Shaping a minibinder against a DjlA N-terminal domain

The chosen site on this cyanobacterial co-chaperone DjlA N-terminal domain poses a problem of mixed chemistry. Its helices and short loops set greasy side chains beside acidic, basic and amide groups, so a binder has to cover the nonpolar surface without cutting polar atoms off from water and leaving them unpaired. Every structure and binding effect described here, however plausible, is a prediction and was not measured.

Target sequence: MGLFDKVSQTRQETEVTLGPAESFAAIALIAVAADGYINDSESKAISMTLSRMQLFRSYPDDVMRKMLDRLLMIMQRQGVEVLFNAALATLPDELKETVFAVTTDIALADGEVSEEEEQLLNDLYSALGISEDIALKIIDVMLIKNKG

Starting binder, 63 residues: DLSEEEIEELRREFEERNGPFFRRFFGENGEVSEETEARVRRLLASFFERLLPYYEAHRRARQ

Predicted starting complex, target first:
């Protein structure tokens, strides 16, 4: 039973409507934040990684920043779980492995996997519906890539 | 400009709204250690600090 979830959508709260790019960014932002540290360096890493993708070709720096700020405001007004579920429901299936790879790359930038990061990545690929086999391959590749 | 009291109310609302989600990711077997609670508090504070200037700008635009 959805306890009154829809009752909270009022004139003051815009219904959460996300495009594919926003859904991708929301998942990446939430997962990196759950890794435990959001500082200026990690925030810029997310923006830099996203801005290089074809999905974000129409997002120059100021548009990218405003999009990310909007996602944070949704967290404030409606909650991160509402944002995450909306993003999961909207993200095209073809981008699910991609968002996991991008998130894993950022989360494992130091080339090591903590117990907390392992738990996070397990929860993430399960939520995305990615097979364990593919998720482990992605993690292995990112650990190899991030050794430098 | 937001008063200190308004800022604390927004912070409390943000933490109440978003804390349970992050505790689910960090908790083990439904238990939340002091270490996990501290991690969740740091995460929430970090998000809130990034929101504060944005919220103040919107407050000014609406007045």
């Amino acid at each position: 039973m959805g306890l009154f979830d829809k009752v909270s959508q009022t004139r003051q709260e815009t219904e959460v409507t996300l495009g594919p790019a926003e859904s991708f960014a929301a998942i990446a932002l939430i997962a990196v934040a759950a890794d435990g540290y959001i500082n200026d360096s990690e925030s810029k890493a997310i923006s830099m990684t996203l801005s290089r993708m074809q999905l974000f070709r129409s997002y120059p720096d100021d548009v990218m920043r405003k999009m990310l700020d909007r996602l944070l405001m949704i967290m404030q007004r409606q909650g991160v779980e509402v944002l995450f579920n909306a993003a999961l429901a909207t993200l095209p299936d073809e981008l699910k492995e991609t968002v996991f790879a991008v998130t894993t790359d950022i989360a494992l930038a130091d080339g090591e996997v903590s117990e907390e990061e392992e738990q996070l990545l397990n929860d993430l690929y399960s939520a995305l519906g990615i097979s364990e086999d593919i998720a482990l391959k992605i993690i292995d590749v990112m650990l190899i890539k991030n050794k430098g | 400009d937001l008063s200190e009291e308004e800022i604390e109310e927004l912070r409390r609302e943000f933490e109440e709204r978003n804390g349970p989600f992050f505790r689910r990711f960090f908790g083990e077997n439904g238990e939340v250690s002091e270490e996990t609670e501290a991690r969740v508090r740091r995460l929430l504070a970090s998000f809130f600090e990034r929101l504060l200037p944005y919220y103040e700008a919107h407050r000014r635009a609406r007045q």

The starting design presented two helices to the site. On the first, F21 and F22 met the target's V80, and R24 paired with the target's E81. On the second, F47, L51 and Y54 lay along the target stretch from D69 to Q76. Each round mutated the best design so far, called the template, and was compared with it. All mutations were in the binder.

The first round combined F14Y and E28Y, a step backward from the template in predicted binding. F14, on the first helix, had rested against the target's M75 and Q76, while E28, in the loop, sat near the like-charged target E115. Removing that acid might have relieved repulsion, but the variant could not be placed reliably on the target, and neither mutation could be blamed alone.

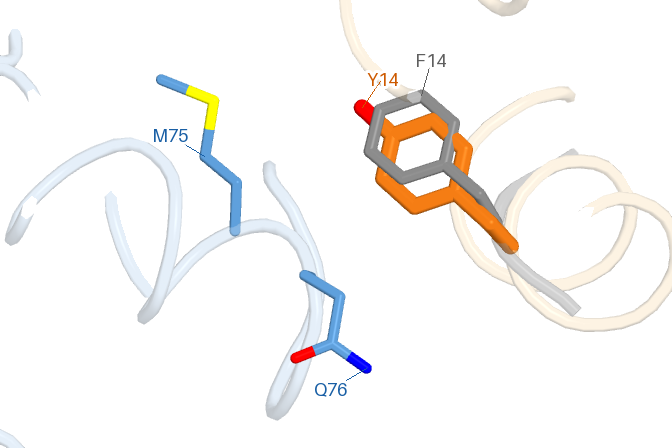
F14Y beside target M75 and Q76, with the old side chain gray, the new one orange and target residues blue. The close-ups each come from a single predicted structure, whose polar contacts are dashed; some don't hold up in repeat predictions, and the text doesn't count them.

With S46A, the binder was predicted to perform about like the template. S46, on the second helix, had formed a hydrogen bond to the backbone of target I38, which alanine's methyl group cannot do. That bond may have been worth little, although the variant's pose was too uncertain to tell. Serine stayed.

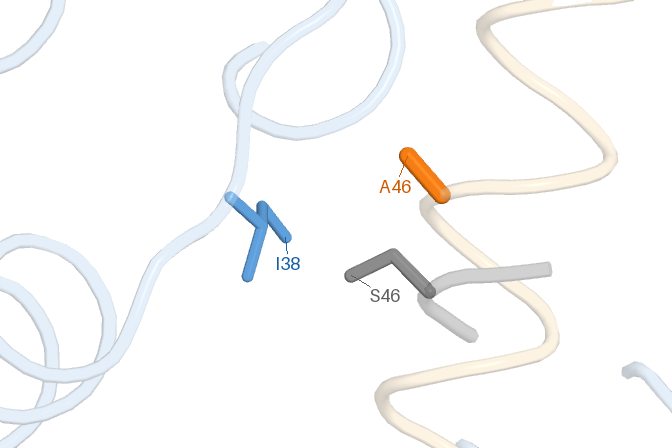
S46A beside target I38.

The binder with L51Q was expected to bind less avidly than the template. L51, further along the second helix, had nestled against the target's L72, M73 and Q76. No trustworthy pose emerged, but a polar amide was probably a poor substitute for leucine on this largely greasy patch.

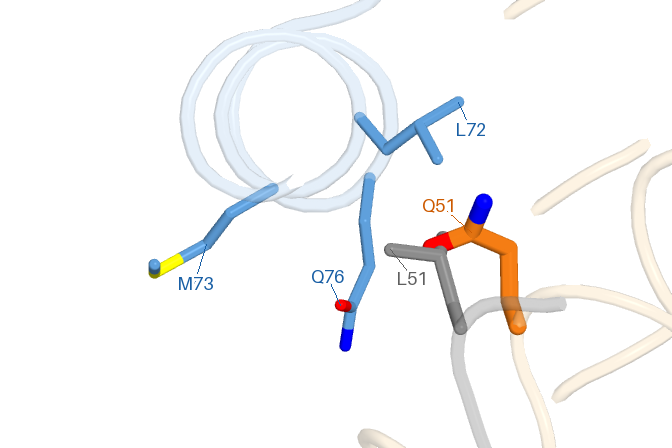
L51Q with target L72, M73 and Q76.

The variant carrying R17P and Y54L bound more weakly in the prediction. R17 had hydrogen-bonded to the backbone of target Q76 and lain along R77 to G79, while Y54 covered target D69 and M73. Proline tends to disrupt a helix, and leucine offers less surface than tyrosine. Either could have hurt, and the new contacts were not dependably defined.

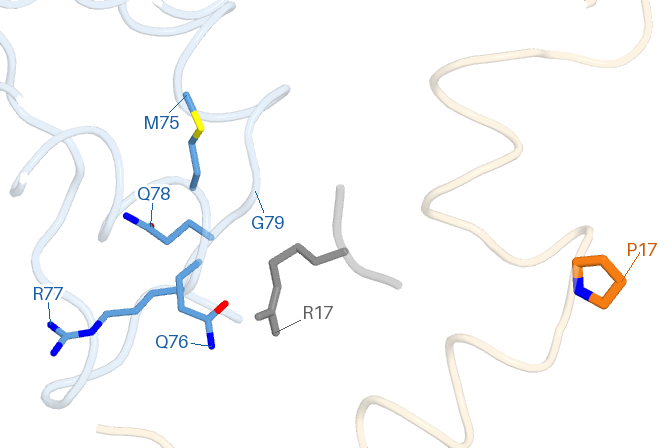
R17P near target M75 to G79, with the variant laid onto the earlier design's pose.

H58D greatly strengthened predicted binding. H58, near the end of the second helix, had made no lasting contact, whereas aspartate formed a salt bridge with the target's R77. The binder also shifted, bringing F25 onto target F84, L43 onto target A34 and F47 onto target V80, while F14 left target M75 and Q76. A charge pair at the edge apparently favored a better seating of the whole nonpolar face. This variant became the template.

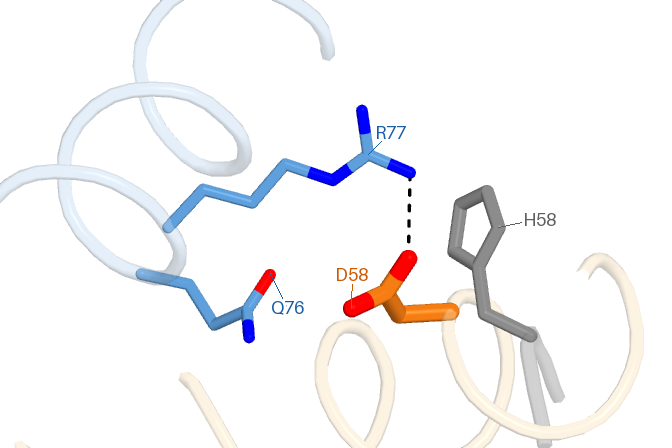
H58D with target Q76 and R77, with the old binder laid onto the new pose.

Once F25I and F47Y were introduced, the design became a weaker predicted binder. F25, on the first helix, had reached target F84, L120 and D123, but isoleucine kept only D123. In the middle of the second helix, Y47 gained a hydrogen bond to the backbone of target I30 and lost contact with I38. The binder's F22 also left target A34. The lost packing may have outweighed the new bond, but the two mutations were not separated.

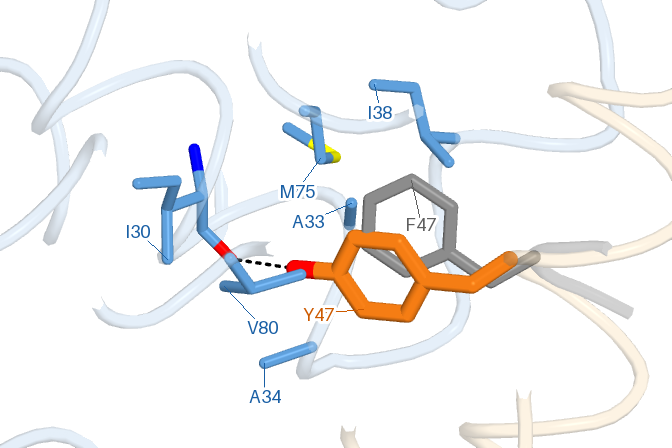
F47Y among target I30, A33, A34, I38, M75 and V80.

In terms of computed binding, F25Y was a step down from the template. Tyrosine still met target L120 and D123 but no longer touched F84. Its hydroxyl found no hydrogen-bond partner on the target, so it seemed to give up packing for nothing in return.

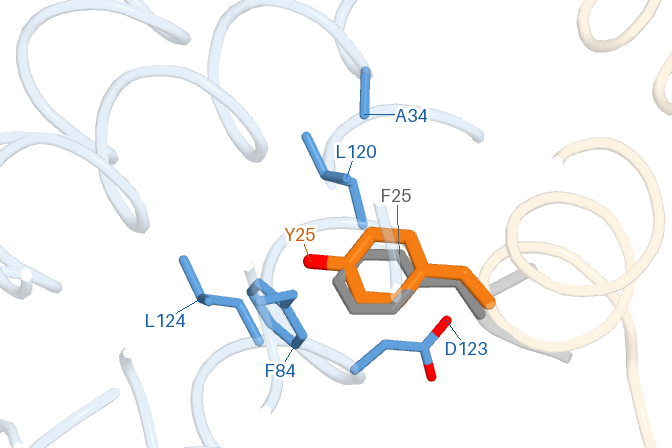
F25Y with target A34, F84, L120, D123 and L124.

With F21Y, the binder fell far short of the template in the prediction. F21 had sat among the target's I30, V80, E81 and F84, a mostly hydrophobic setting where an added hydroxyl would plausibly be costly to bury. That explanation was tentative, since the variant had no well-defined pose.

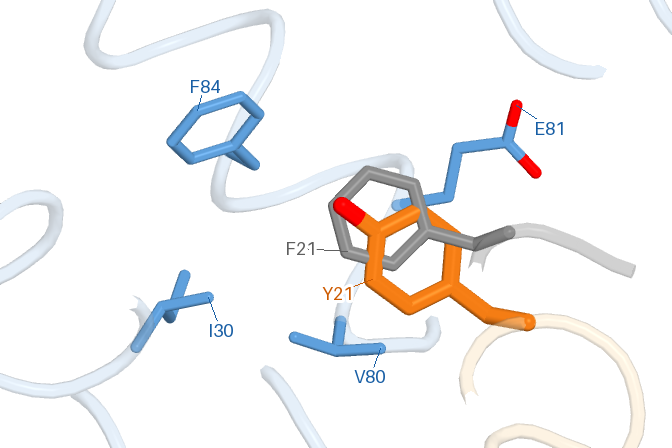
F21Y with target I30, V80, E81 and F84.

The binder with R50F was expected to bind more avidly than the template. R50, on the second helix, had touched target I38 and hydrogen-bonded to target S43. Phenylalanine gave up that bond, kept I38 and added target N39 and L72. A flat ring spanning an isoleucine and a leucine probably suited this surface better than a flexible, charged chain. R50F joined the template.

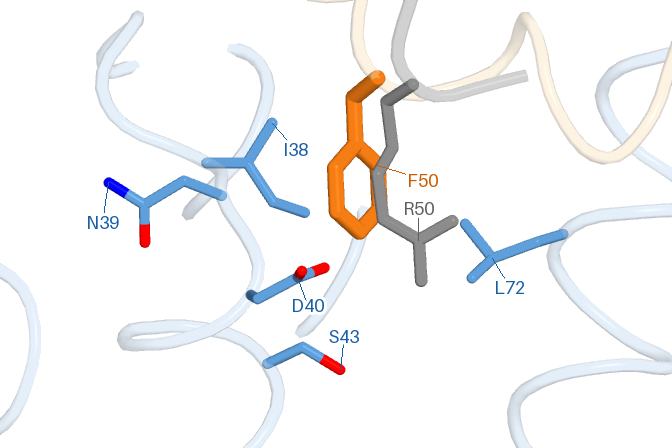
R50F with target I38, N39, D40, S43 and L72.

All told, the F25L variant bound about as well as the template in the model. F25 had by now lain against target F84, D123, L124 and A127, whereas leucine only grazed A34 and D123. The contacts did not explain why so much lost packing cost so little, though the result suggested that a ring was not essential here. The mutation was not kept.

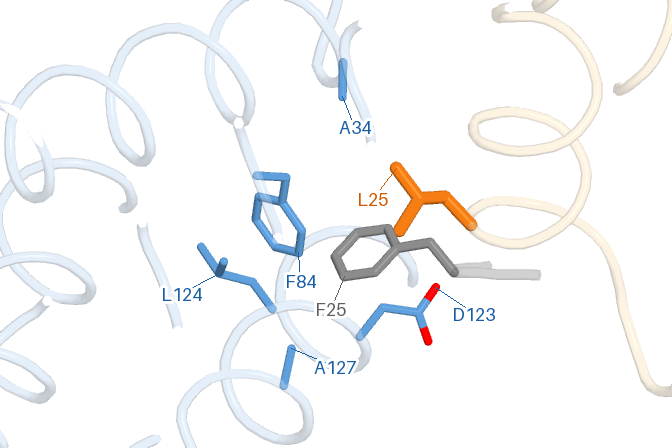
F25L with target A34, F84, D123, L124 and A127.

F21Y, tried on the template that now held F50, weakened predicted binding. This time a pose was available, in which tyrosine kept target V80 and E81 but lost I30 and F84. Both tests were consistent with a hydroxyl preventing the ring from settling between those nonpolar neighbors.

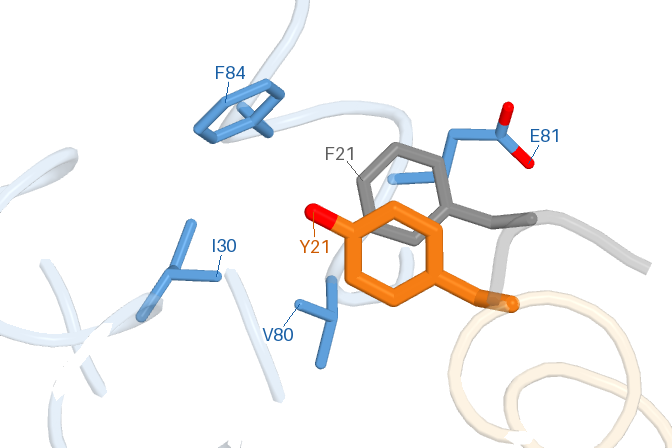
F21Y on the F50 template, with target I30, V80, E81 and F84.

Once L51F was introduced, the design became a much weaker binder by prediction. L51 had touched only target L72 in this template, and phenylalanine added M75 and Q76. However, the binder's D58 lost its packing against target R77. The larger ring may have propped that end of the helix away, a reminder that extra contacts need not mean a better fit.

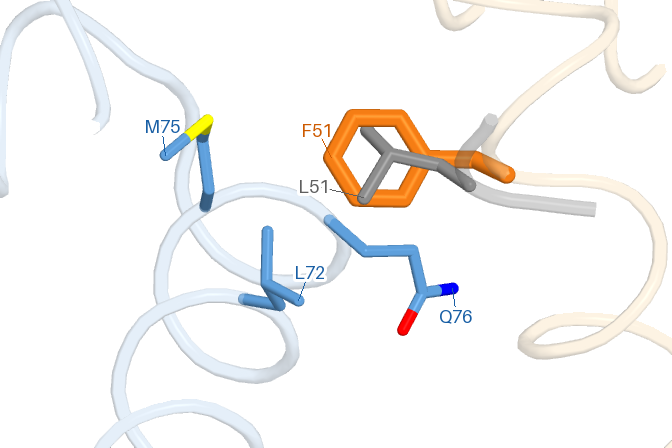
L51F with target L72, M75 and Q76.

For predicted binding, F25R together with F47Y was an improvement over the template. R25 gave up the packing on target F84, L124 and A127 but formed a salt bridge with D123. Y47 again hydrogen-bonded to the backbone of target I30, and it added packing on I30 and A34 while leaving I38. Elsewhere, the binder's R42 paired with target E115 and F26 met target Q119. Since F47Y had fared poorly alongside F25I, the new charge pair was an attractive explanation, but the template had also changed in between. Both mutations were carried forward.

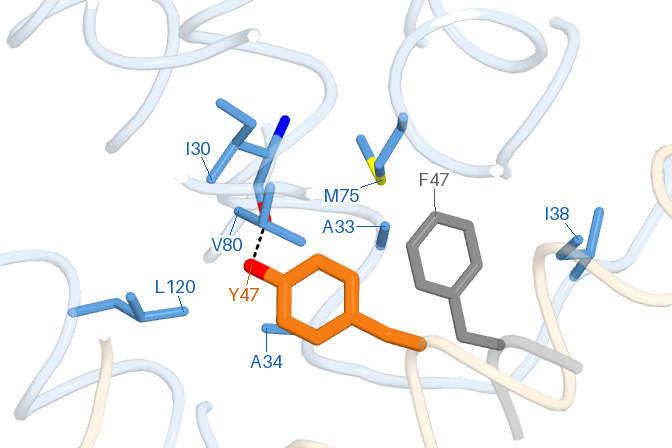
F47Y with target I30, A33, A34, I38, M75, V80 and L120.

With L43I and Y47M, the binder was computed to outperform the template. Isoleucine, on the second helix, kept target A34 but released E116 and L120. Methionine lost tyrosine's hydrogen bond and its packing on target I30 and A34, while keeping A33, M75 and V80. Meanwhile the binder's N18 returned to target V80, F22 returned to target A34, and the F26 backbone hydrogen-bonded to target Q119. A more compact, adaptable pair may have let the first helix and its end settle closer. Both entered the template, with the credit shared.

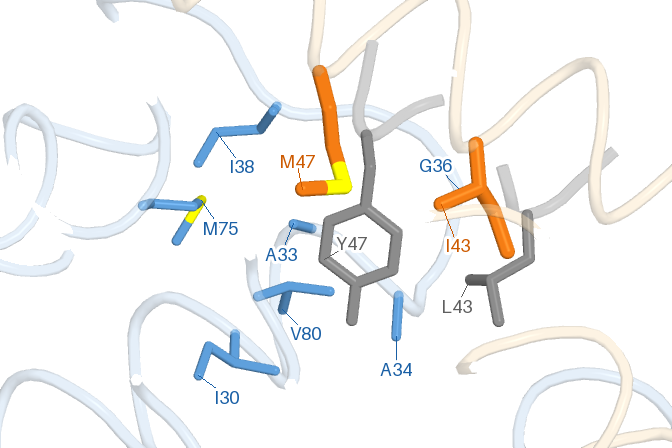
Y47M and L43I with target I30, A33, A34, G36, I38, M75 and V80.

The binder with F22Y and I43F was expected to bind far less avidly than the template. Y22 kept target V80 but lost A34, while F43 touched only A34, as isoleucine had. The binder's S46 gained a bond to the backbone of target G36, but F26 lost its hold on target Q119 and L120, and M47 left target M75. Added bulk around the target's small A34 may have pushed the surfaces apart, though neither mutation was tested alone.

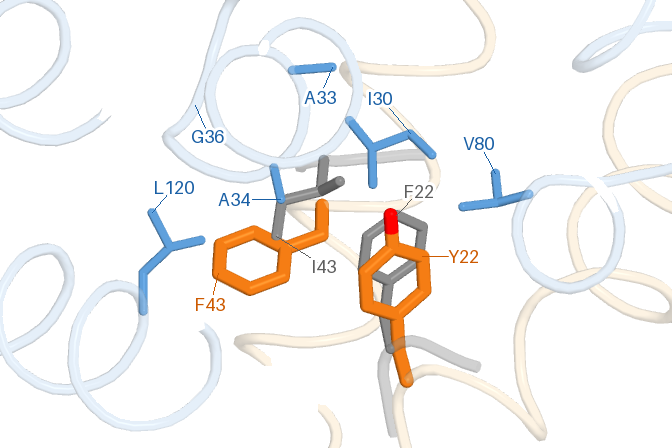
I43F and F22Y with target I30, A33, A34, G36, V80 and L120.

The L51Q variant of this template bound much more weakly in the model. Leucine had now spanned target L72, M75 and Q76, and glutamine kept only L72. The binder's M47 also left target V80 and Y54 left target Q76, and new contacts from F14 and R17 evidently did not compensate. As before, an amide appeared ill-suited to this nonpolar seat.

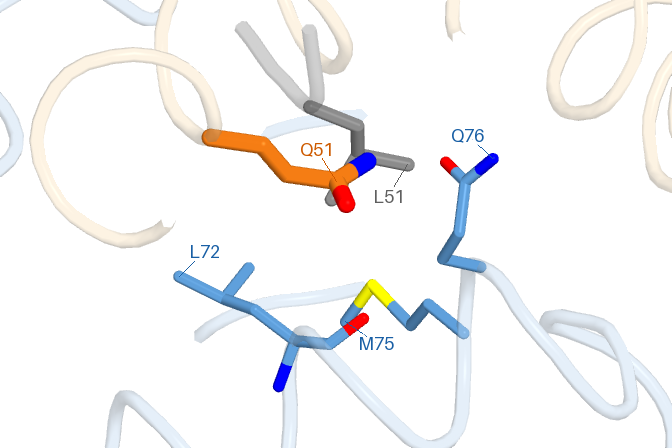
L51Q with target L72, M75 and Q76.

R39K with L51F sharply weakened predicted binding. R39, early in the second helix, had hydrogen-bonded to target Q119 and the backbone of target E116, and lysine traded these for a salt bridge to E116. The binder shifted, with F51 reaching target L29, L68 and L71 as well as L72 and M75. Its F21 lost target F84, F22 lost target V80, and R25 lost its packing on target D123. L51F had already been costly alone, so the ring was a likely culprit, and lysine's share remained unknown.

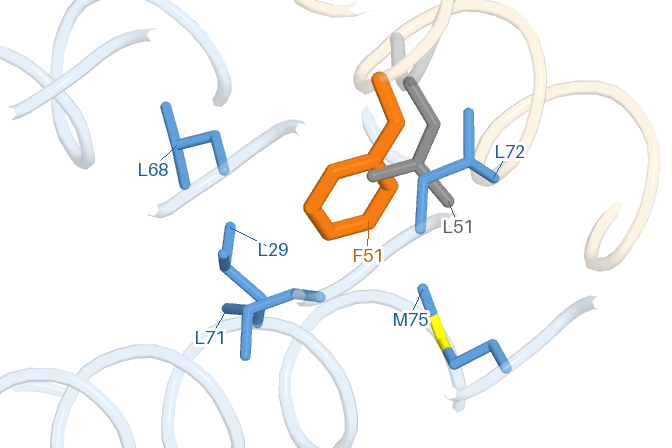
L51F with target L29, L68, L71, L72 and M75, with the old binder laid onto the new pose.

Once I43L and F50P were introduced, the design became a far weaker predicted binder. Leucine touched target A34 just as isoleucine had. F50 had covered target I38, N39, S43 and L72, whereas proline merely brushed I38. Losing that cover and straining the helix probably did most of the damage, although I43L was not isolated.

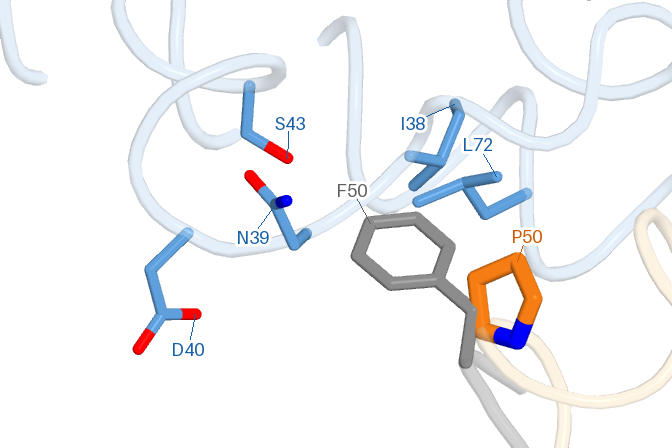
F50P with target I38, N39, D40, S43 and L72.

The best design overall was the template established by L43I and Y47M. It differed from the start by F25R, L43I, F47M, R50F and H58D, had a confidently modelled interface, and was predicted to bind far better.

Final binder: DLSEEEIEELRREFEERNGPFFRRRFGENGEVSEETEARVRRILASMFEFLLPYYEADRRARQ

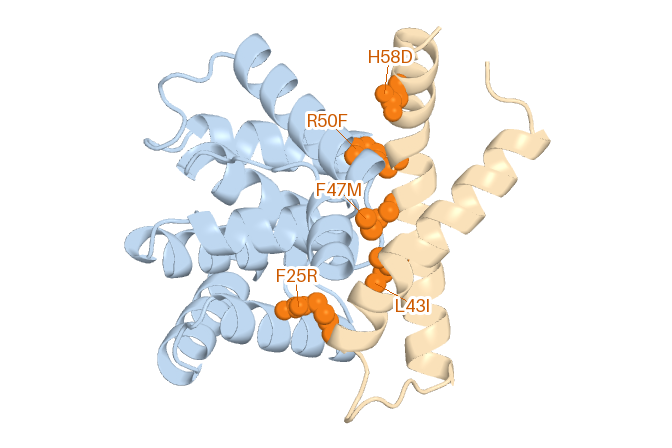
The whole final complex, with the target pale blue, the binder pale orange and the side chains that differ from the start as orange spheres.

For this target, the predictions favor a closely fitted nonpolar center with complementary charges around it. The binder's position 21 prefers phenylalanine against target V80 and F84, position 50 favors a ring across target I38 and L72, and position 51 favors leucine beside target L72 and M75. F22, I43 and M47 suit the surface around target A33, A34 and V80, although the evidence for them comes from paired mutations.

At the rim, the clearest predicted gain comes from an acid at binder position 58 facing target R77. Arginine at 25 facing target D123 has less direct support, and the best model also pairs the binder's R24 with target E81 and R42 with target E116. The predictions argue against tyrosine at 21 or 25, against an amide or a phenyl ring at 51 and, more tentatively, against extra bulk near target A34 or proline in either helix.